Reshaping a nanobody against a bacterial PIN domain protein

The starting design is a 118-residue nanobody that sets its three binding loops, CDR1, CDR2 and CDR3, against a mostly helical face of a bacterial PIN domain-containing protein. All structures and effects on binding here are computed, so they are presumably sensible guesses, but none has been measured.

Target sequence: MRCLIDTNILISAALFPASVPAQAFFKAVTPPHDAVVCDYSFDEMRRVFNRKFPNRIPDFERFVSTMALSVDIVATPPEGEEEAQGDEAKIRDMKDRPIYRAAVAAKVDAILTGDKDFLESGIIQPAMLTVAEFMRTA

Starting nanobody: EVQLVESGGGLVQPGGSLRLSCAASGFSFRTYTMSWVRQAPGKGLEWIGRISVGSSPKYNPSLQSLVTISRDNSKNTLYLQMNSLRAEDTATYYCARTLTMDGPPDYWGQGTTVTVSS

Folding the sequences together gives this model.
Amino acid sequence: MRCLIDTNILISAALFPASVPAQAFFKAVTPPHDAVVCDYSFDEMRRVFNRKFPNRIPDFERFVSTMALSVDIVATPPEGEEEAQGDEAKIRDMKDRPIYRAAVAAKVDAILTGDKDFLESGIIQPAMLTVAEFMRTA
Amino acid sequence: EVQLVESGGGLVQPGGSLRLSCAASGFSFRTYTMSWVRQAPGKGLEWIGRISVGSSPKYNPSLQSLVTISRDNSKNTLYLQMNSLRAEDTATYYCARTLTMDGPPDYWGQGTTVTVSS
């Protein structure tokens, strides 16, 4: 399963290596699965650590250096000012739409997320999976 | 121990092209946004553009038709391709590392000088 991993899962995995989000991350990077992270989410993760967890920067740098070898880091399609169409319009928060566009462009099977904006969107493809749902898959 | 070393500057004729390189060491190059900035003699700094960790470039709108930024993560190298050079492009060109796509630089190179002259 090709999975795009949402920023909050990555932040949790970096902060808490024994957590369920960290286990989901390791499952997602292990064959037969294939992990994708968009540059928009990567940038947000770095912003959060520098602003909220400056004392954890060494742990963050170790995590991202290893992650970069294990995931497919993809470009986020350019943000247009045009209103979203189709399934993208079902995502209410404008800040989540770039993540969705990257997932579609990278042809992922699923987005791993805890965000209700994705989970309650009604979007079927890519699938919107919680960490718990993903951990129950083969 | 972060190091950024620019190269490829020199004298070029108007209308010519030039490719600058920036060799990076002492950090995980592929996990950082990288940028180019220039300073013409007697002028302030001018942002040229940046390239994200996903290799997504963004440019100063006034320069975007003249420049292309690329990166090669396997060689820890950032590139700036410049075309249709004019006298006003004479400047020192700096490679910079940034924390985010829109953030300020935290490390700079020493610069490489480009002179556009007949």

Numbering runs sequentially along each chain, without an antibody scheme. In CDR1, Arg30 touches target Ala68, Thr31 rests on target Phe42 and Val64, and Tyr32 reaches target Arg46 and Glu61. In CDR2, Ser52 and Val53 meet target Asp39, and Ser56 lies against target Ala75. In CDR3, Thr100 and Met101 gather around target Asp43. Each round alters the nanobody, working from the running best.

Round 1 makes Tyr32Trp and Ser56Ala. The tyrosine lies against target Arg46 and hydrogen bonds to it and to Glu61, while the serine touches target Ala75. Is the binder with these changes weaker or stronger? Stronger, the prediction says, and both are carried forward. Trp32 loses the hydrogen bonds but stays against Arg46, and Ala56 only grazes the target. Binder Val53 gains contact with target Ile73, and binder Leu99 with target Asn50. A broader aromatic ring may suit arginine's flat, charged end, though either change could be responsible.

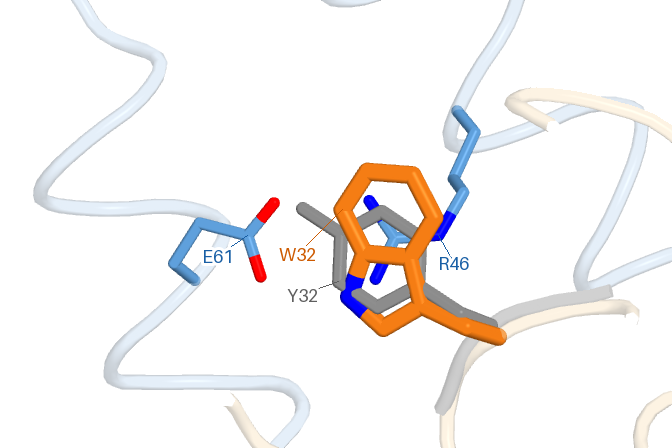
Tyr32Trp beside target Arg46 and Glu61, with the old side chain gray, the new one orange and target residues blue. Only one of the repeated predictions is pictured each time, with dashes for its possible hydrogen bonds; the text goes by what most predictions agree on, which may be fewer bonds.

Round 2 tries Ser28Thr, Trp32Tyr and Thr98Gly. Ser28 in CDR1 brushes target Ser65, Trp32 rests on target Arg46, and Thr98 in CDR3 has no lasting contact. Would you call the result a stronger or weaker binder? Much weaker by prediction, so the running best stands. The variant cannot be placed reliably on the target, leaving no contacts to interpret. Glycine may loosen CDR3, but its effect cannot be separated from the others.

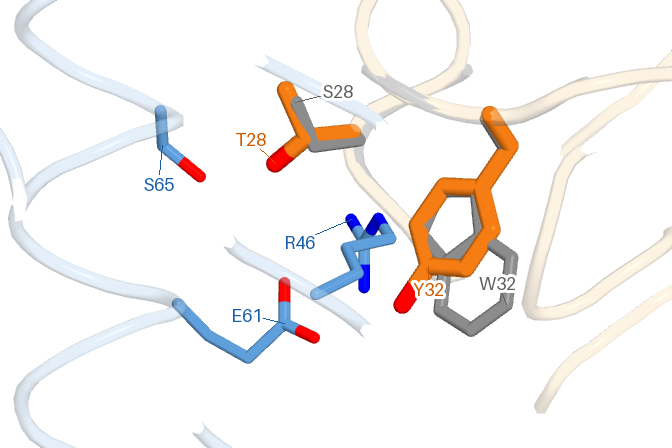
Trp32Tyr and Ser28Thr, laid onto the earlier design's pose, with target Arg46, Glu61 and Ser65.

Round 3 pairs Thr98Ser with Met101Arg. Thr98 holds no steady contact, while Met101 lies against target Asp39 and Asp43, its backbone hydrogen bonded to the latter. Would this variant outcompete the running best? Yes, it is predicted to, and both changes are kept. Arg101 preserves the backbone bond, forms salt bridges with both aspartates, leans on target Tyr40 and hydrogen bonds to the backbone of target Thr76. Binder Val53 lets go of target Asp39, and binder Leu99 slips from target Asn50. A positive charge in this acidic patch is the likely benefit, although Ser98, still without a partner, might help indirectly.

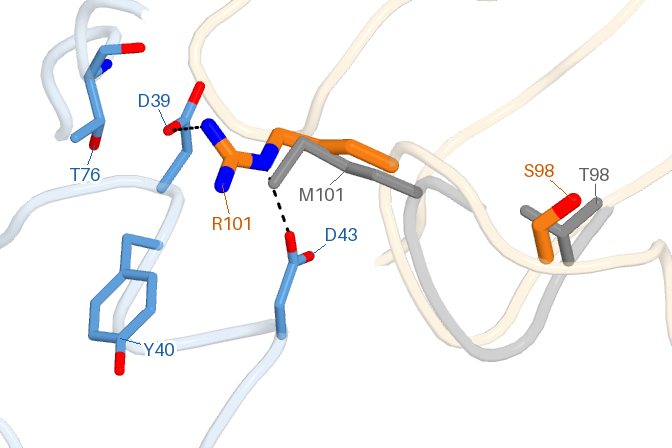
Met101Arg and Thr98Ser with target Asp39, Tyr40, Asp43 and Thr76.

Round 4 brings Thr31Leu, Leu99Ser and Thr100Arg. Thr31 sits on target Phe42 and Val64 and hydrogen bonds to target Arg46, Leu99 skims the same helix as that arginine, and Thr100 touches target Asp43. Would these changes strengthen the grip? No, the modelled grip weakens greatly, and they are dropped. No dependable bound arrangement emerges. Leucine may be too bulky for the threonine's niche, and Arg100 may be repelled by nearby target arginines, but neither idea is tested alone.

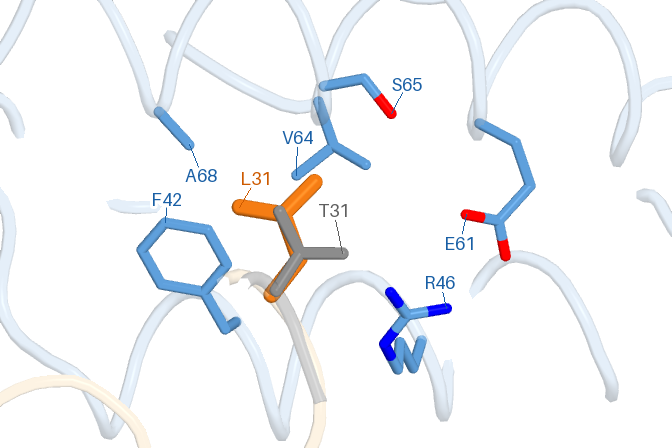
Thr31Leu, laid onto the earlier design's pose, among target residues including Phe42, Arg46 and Val64.

Round 5 makes Ser28Ala and Pro105Phe. In the running best, Ser28 hydrogen bonds to target Ser65, and Pro105 in CDR3 has no regular partner on the target. What does the pair do to binding? It weakens predicted binding and is set aside. Ala28 only brushes Ser65, Phe105 finds no steady contact, and binder Arg101 loses its bond to target Thr76. The missing hydrogen bonds may be the cost, since nothing replaces them here.

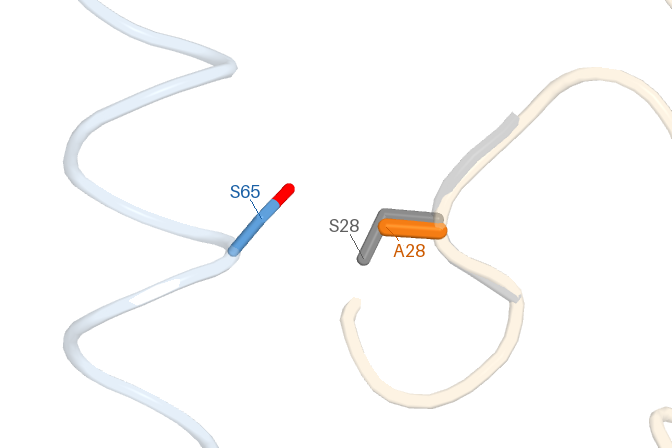
Ser28Ala beside target Ser65.

Round 6 combines Ser28Ala and Pro105Phe with Ser52Thr. Ser28 and Pro105 start as before, and Ser52 both touches and hydrogen bonds to target Asp39. Weaker or stronger, with all three? Stronger, as computed, and this becomes the running best. The bonds to target Ser65 and Thr76 are lost again, but Thr52 keeps the hydrogen bond to Asp39, with less close contact, and the backbone of binder Gly54 adds another. Only Ser52Thr separates this variant from round 5, so it earns the credit. Its branched side chain may steady CDR2 in a shape that offers the backbone to the aspartate.

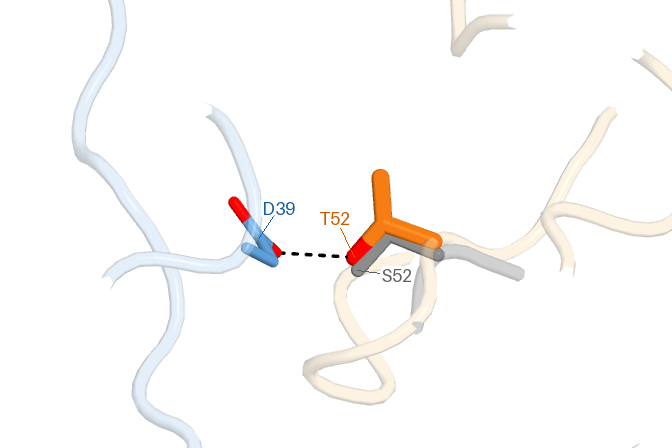
Ser52Thr beside target Asp39.

Round 7 tries Trp32Asp and Ala56His. The tryptophan lies against target Arg46, and the alanine grazes target Asp39 and Ala75. Would you expect a stronger or weaker binder? The prediction is far weaker, and neither change is kept. There is no trustworthy pose to inspect. Aspartate could in principle pair with the arginine, but it may be a poor substitute for a broad ring, and histidine may crowd the target's loop.

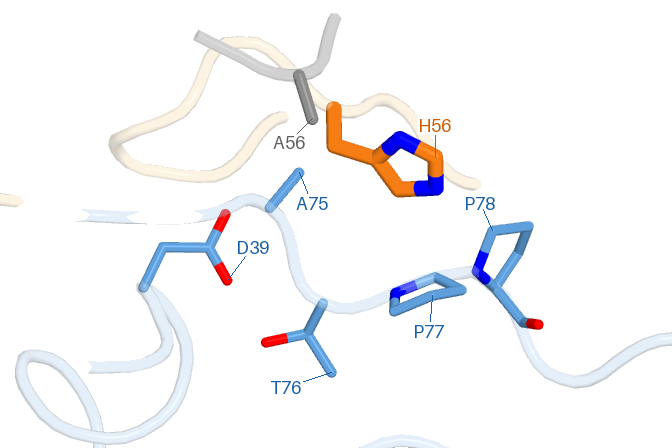
Ala56His with target Asp39, Ala75, Thr76, Pro77 and Pro78.

Round 8 restores two starting residues through Trp32Tyr and Arg101Met. Trp32 rests on target Arg46, while Arg101 bridges target Asp39 and Asp43 and touches Tyr40. Would this variant beat the running best to the target? No, it is expected to lose by a wide margin and is discarded. Tyr32 regains hydrogen bonds to target Arg46 and Glu61, and Met101 touches both aspartates without pairing with their charges. The recovered bonds apparently cannot repay the loss of the salt bridges, the larger ring, or both.

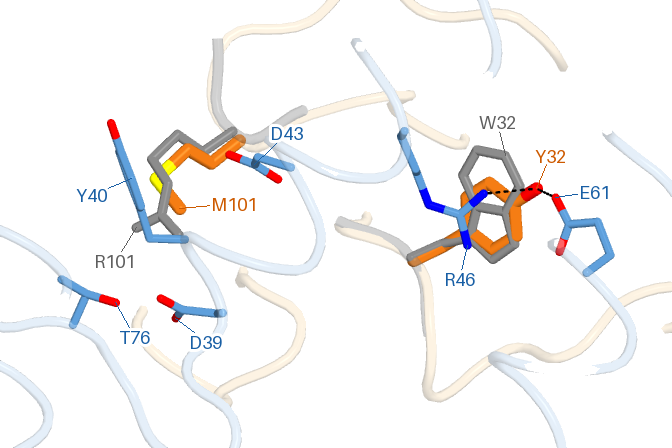
Arg101Met and Trp32Tyr with target Asp39, Tyr40, Asp43, Arg46, Glu61 and Thr76.

Round 9 makes Ala28Ser and Ala56Gly. Both alanines touch lightly, the first at target Ser65 and the second at target Asp39 and Ala75. Would this tighten the binder's hold? No, the predicted hold is much weaker, and the alanines stay. Ser28 does not recover its hydrogen bond, and Gly56 has no steady contact. Binder Ser55 gains hydrogen bonds to target Asp39, while binder Arg30 leaves target Ala68. These shifts hardly explain so large a drop; glycine may make CDR2 too flexible.

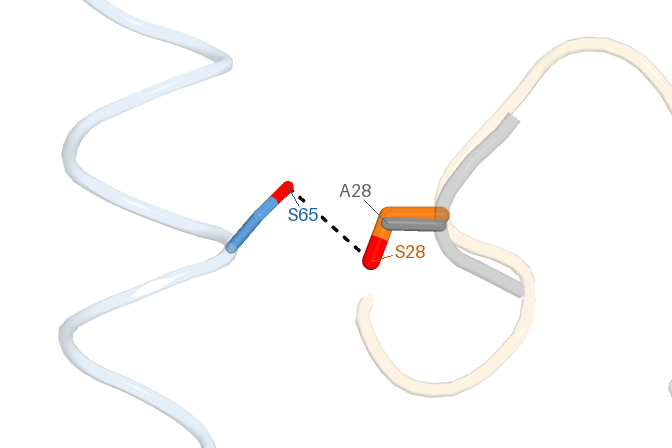
Ala28Ser beside target Ser65.

Round 10 introduces Leu99Ala and Thr100Ala in CDR3. Leu99 skims target Asp43, Arg46 and Asn50, and Thr100 sits against target Asp43 and Arg47. What happens to binding? It is computed to weaken, so the running best is unchanged. Ala99 settles against Arg46, but Ala100 reaches only Asp43, and binder Arg101 no longer fits closely against that aspartate. The longer side chains probably help seat the loop along the helix.

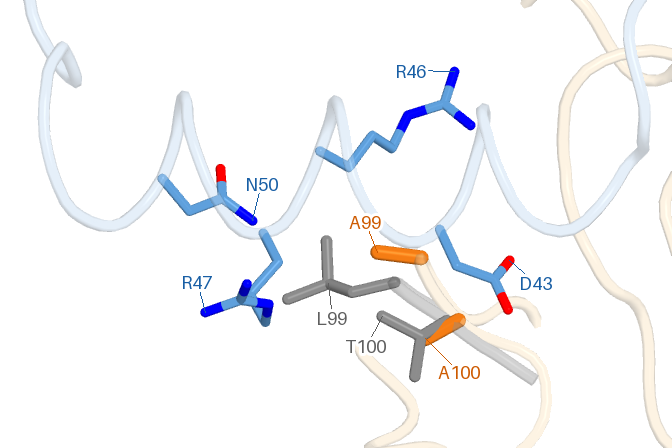
Leu99Ala and Thr100Ala with target Asp43, Arg46, Arg47 and Asn50.

Round 11 pairs Trp32Glu with Val53His. Trp32 covers target Arg46, and Val53 nestles against target Phe42 and Ile73. Is this binder weaker or stronger? Far weaker in the prediction, and it is not retained. No reliable placement is found. As in round 7, an acid replaces the ring, and here a larger, polar histidine also enters a hydrophobic spot. Either could do the damage.

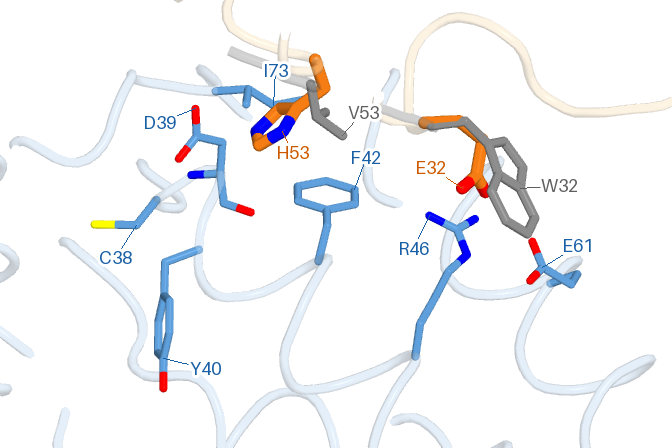
Val53His and Trp32Glu, laid onto the earlier design's pose, with target residues including Phe42, Arg46 and Ile73.

Round 12 returns to starting residues with Thr52Ser, Ala56Ser and Ser98Thr. Thr52 hydrogen bonds to target Asp39, Ala56 grazes target Asp39 and Ala75, and Ser98 has no lasting contact. Would you call the result stronger or weaker? Much weaker, as modelled, and all three are rejected. Ser52 still bonds to Asp39 and lies closer against it, and the other two positions behave as before, so contacts do not explain the result. An effect on loop shape would fit round 6.

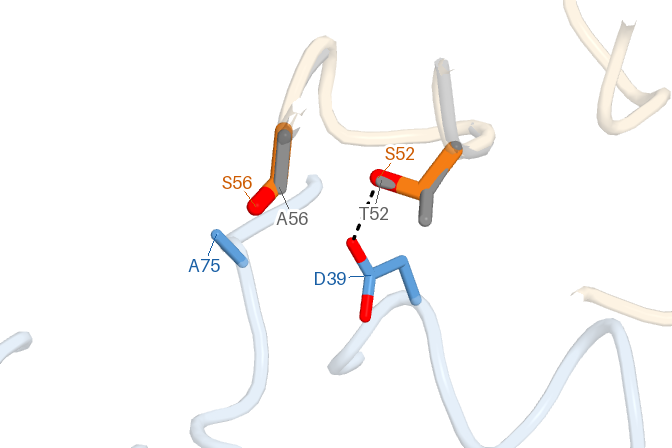
Thr52Ser and Ala56Ser with target Asp39 and Ala75.

Round 13 tries Arg30Trp and Gly54Arg. Arg30 lies across target Ala68 and Leu69, and the backbone of Gly54 hydrogen bonds to target Asp39. Would the variant outcompete the running best? No, it is predicted to lose heavily and goes no further. Its position on the target is too uncertain to read. The CDR2 turn may need glycine's small size and backbone freedom, or rigid tryptophan may not fit where arginine bends.

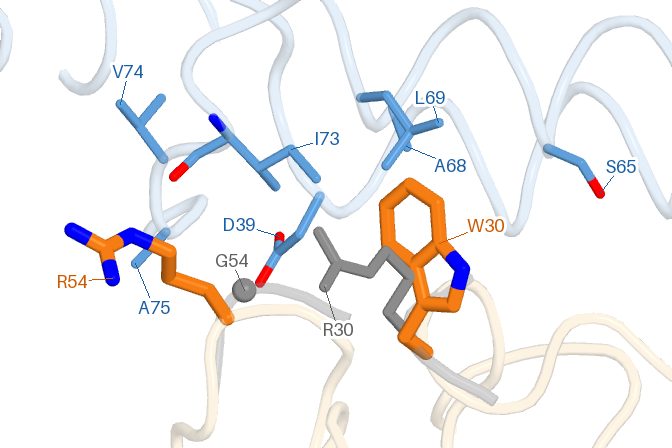
Gly54Arg and Arg30Trp with target residues including Asp39, Ala68, Leu69 and Ala75.

Round 14 combines Trp32Tyr, Ser55Gly and Arg101Met. Trp32 meets target Arg46, Ser55 in CDR2 has no steady partner, and Arg101 pairs with target Asp39 and Asp43. Would these strengthen the grip? No, the computed grip is far weaker, and the running best stands. Tyr32 and Met101 behave as in round 8. Binder Gly54 moves its backbone bond from target Asp39 to Ala75, and binder Val53 picks up Asp39. Target Arg46 loses a bond to binder Thr31 and gains one to the backbone of binder Leu99. The added glycine seems to rearrange contacts without rescuing the other two changes.

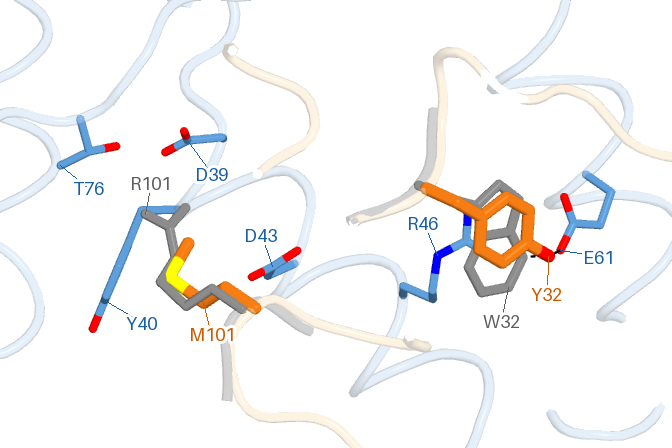
Arg101Met and Trp32Tyr among target Asp39, Tyr40, Asp43, Arg46, Glu61 and Thr76.

Round 15 makes Ala28Arg and Trp32Tyr. Ala28 brushes target Ser65, and Trp32 rests on target Arg46. What do these changes do to binding? They sharply weaken it in the prediction and are left behind. No convincing pose appears. Other designs with Tyr32 do find one, so a long, charged side chain at position 28 may contribute, though the loss of tryptophan may matter too.

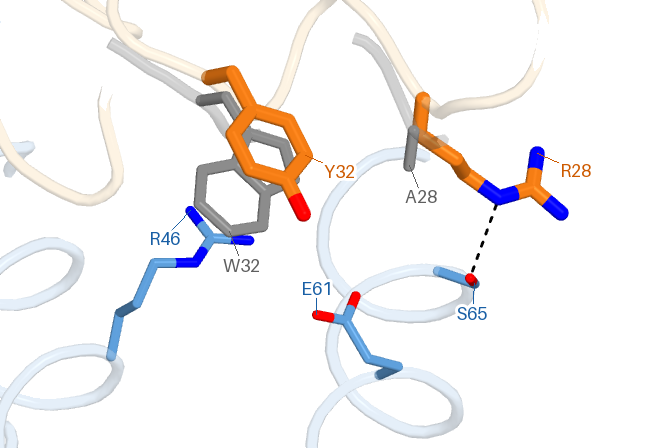
Trp32Tyr and Ala28Arg, laid onto the earlier design's pose, with target Arg46, Glu61 and Ser65.

The overall best is the design from round 6, carrying Ser28Ala, Tyr32Trp, Ser52Thr, Ser56Ala, Thr98Ser, Met101Arg and Pro105Phe. It is predicted to bind far better than the start, and its interface is modelled with confidence.

Final nanobody: EVQLVESGGGLVQPGGSLRLSCAASGFAFRTWTMSWVRQAPGKGLEWIGRITVGSAPKYNPSLQSLVTISRDNSKNTLYLQMNSLRAEDTATYYCARSLTRDGPFDYWGQGTTVTVSS

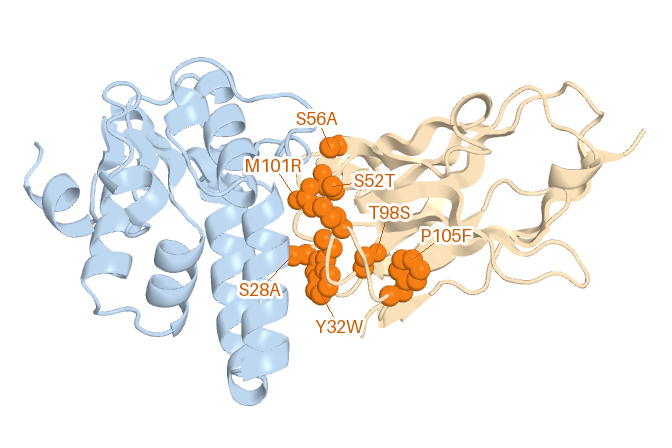
The whole final complex, with the target pale blue, the binder pale orange and side chains that differ from the start as orange spheres.

The predictions favor a binder that answers target Asp39 and Asp43 with positive charge and hydrogen bonds: arginine at binder position 101, threonine at 52 and the backbone of glycine at 54. Of these, only Thr52 has its benefit isolated. They also favor tryptophan at 32 against target Arg46, and compact Thr31 and Val53 on the hydrophobic patch of target Phe42, Val64 and Ile73. Binder Arg30 on target Ala68 and Leu69, and binder Thr100 on target Asp43 and Arg47, complete the interface. Alanine at 56 and serine at 98 accompany gains, whereas Ala28 and Phe105 may be mere passengers.

The warnings all come from combined changes. With that limit, the predictions disfavor acids or a return to tyrosine at binder position 32, removing the charge at 101, larger side chains at 28, 30, 31, 53, 54, 56 or 100, glycine at 56 or 98, and trimming both 99 and 100 to alanine.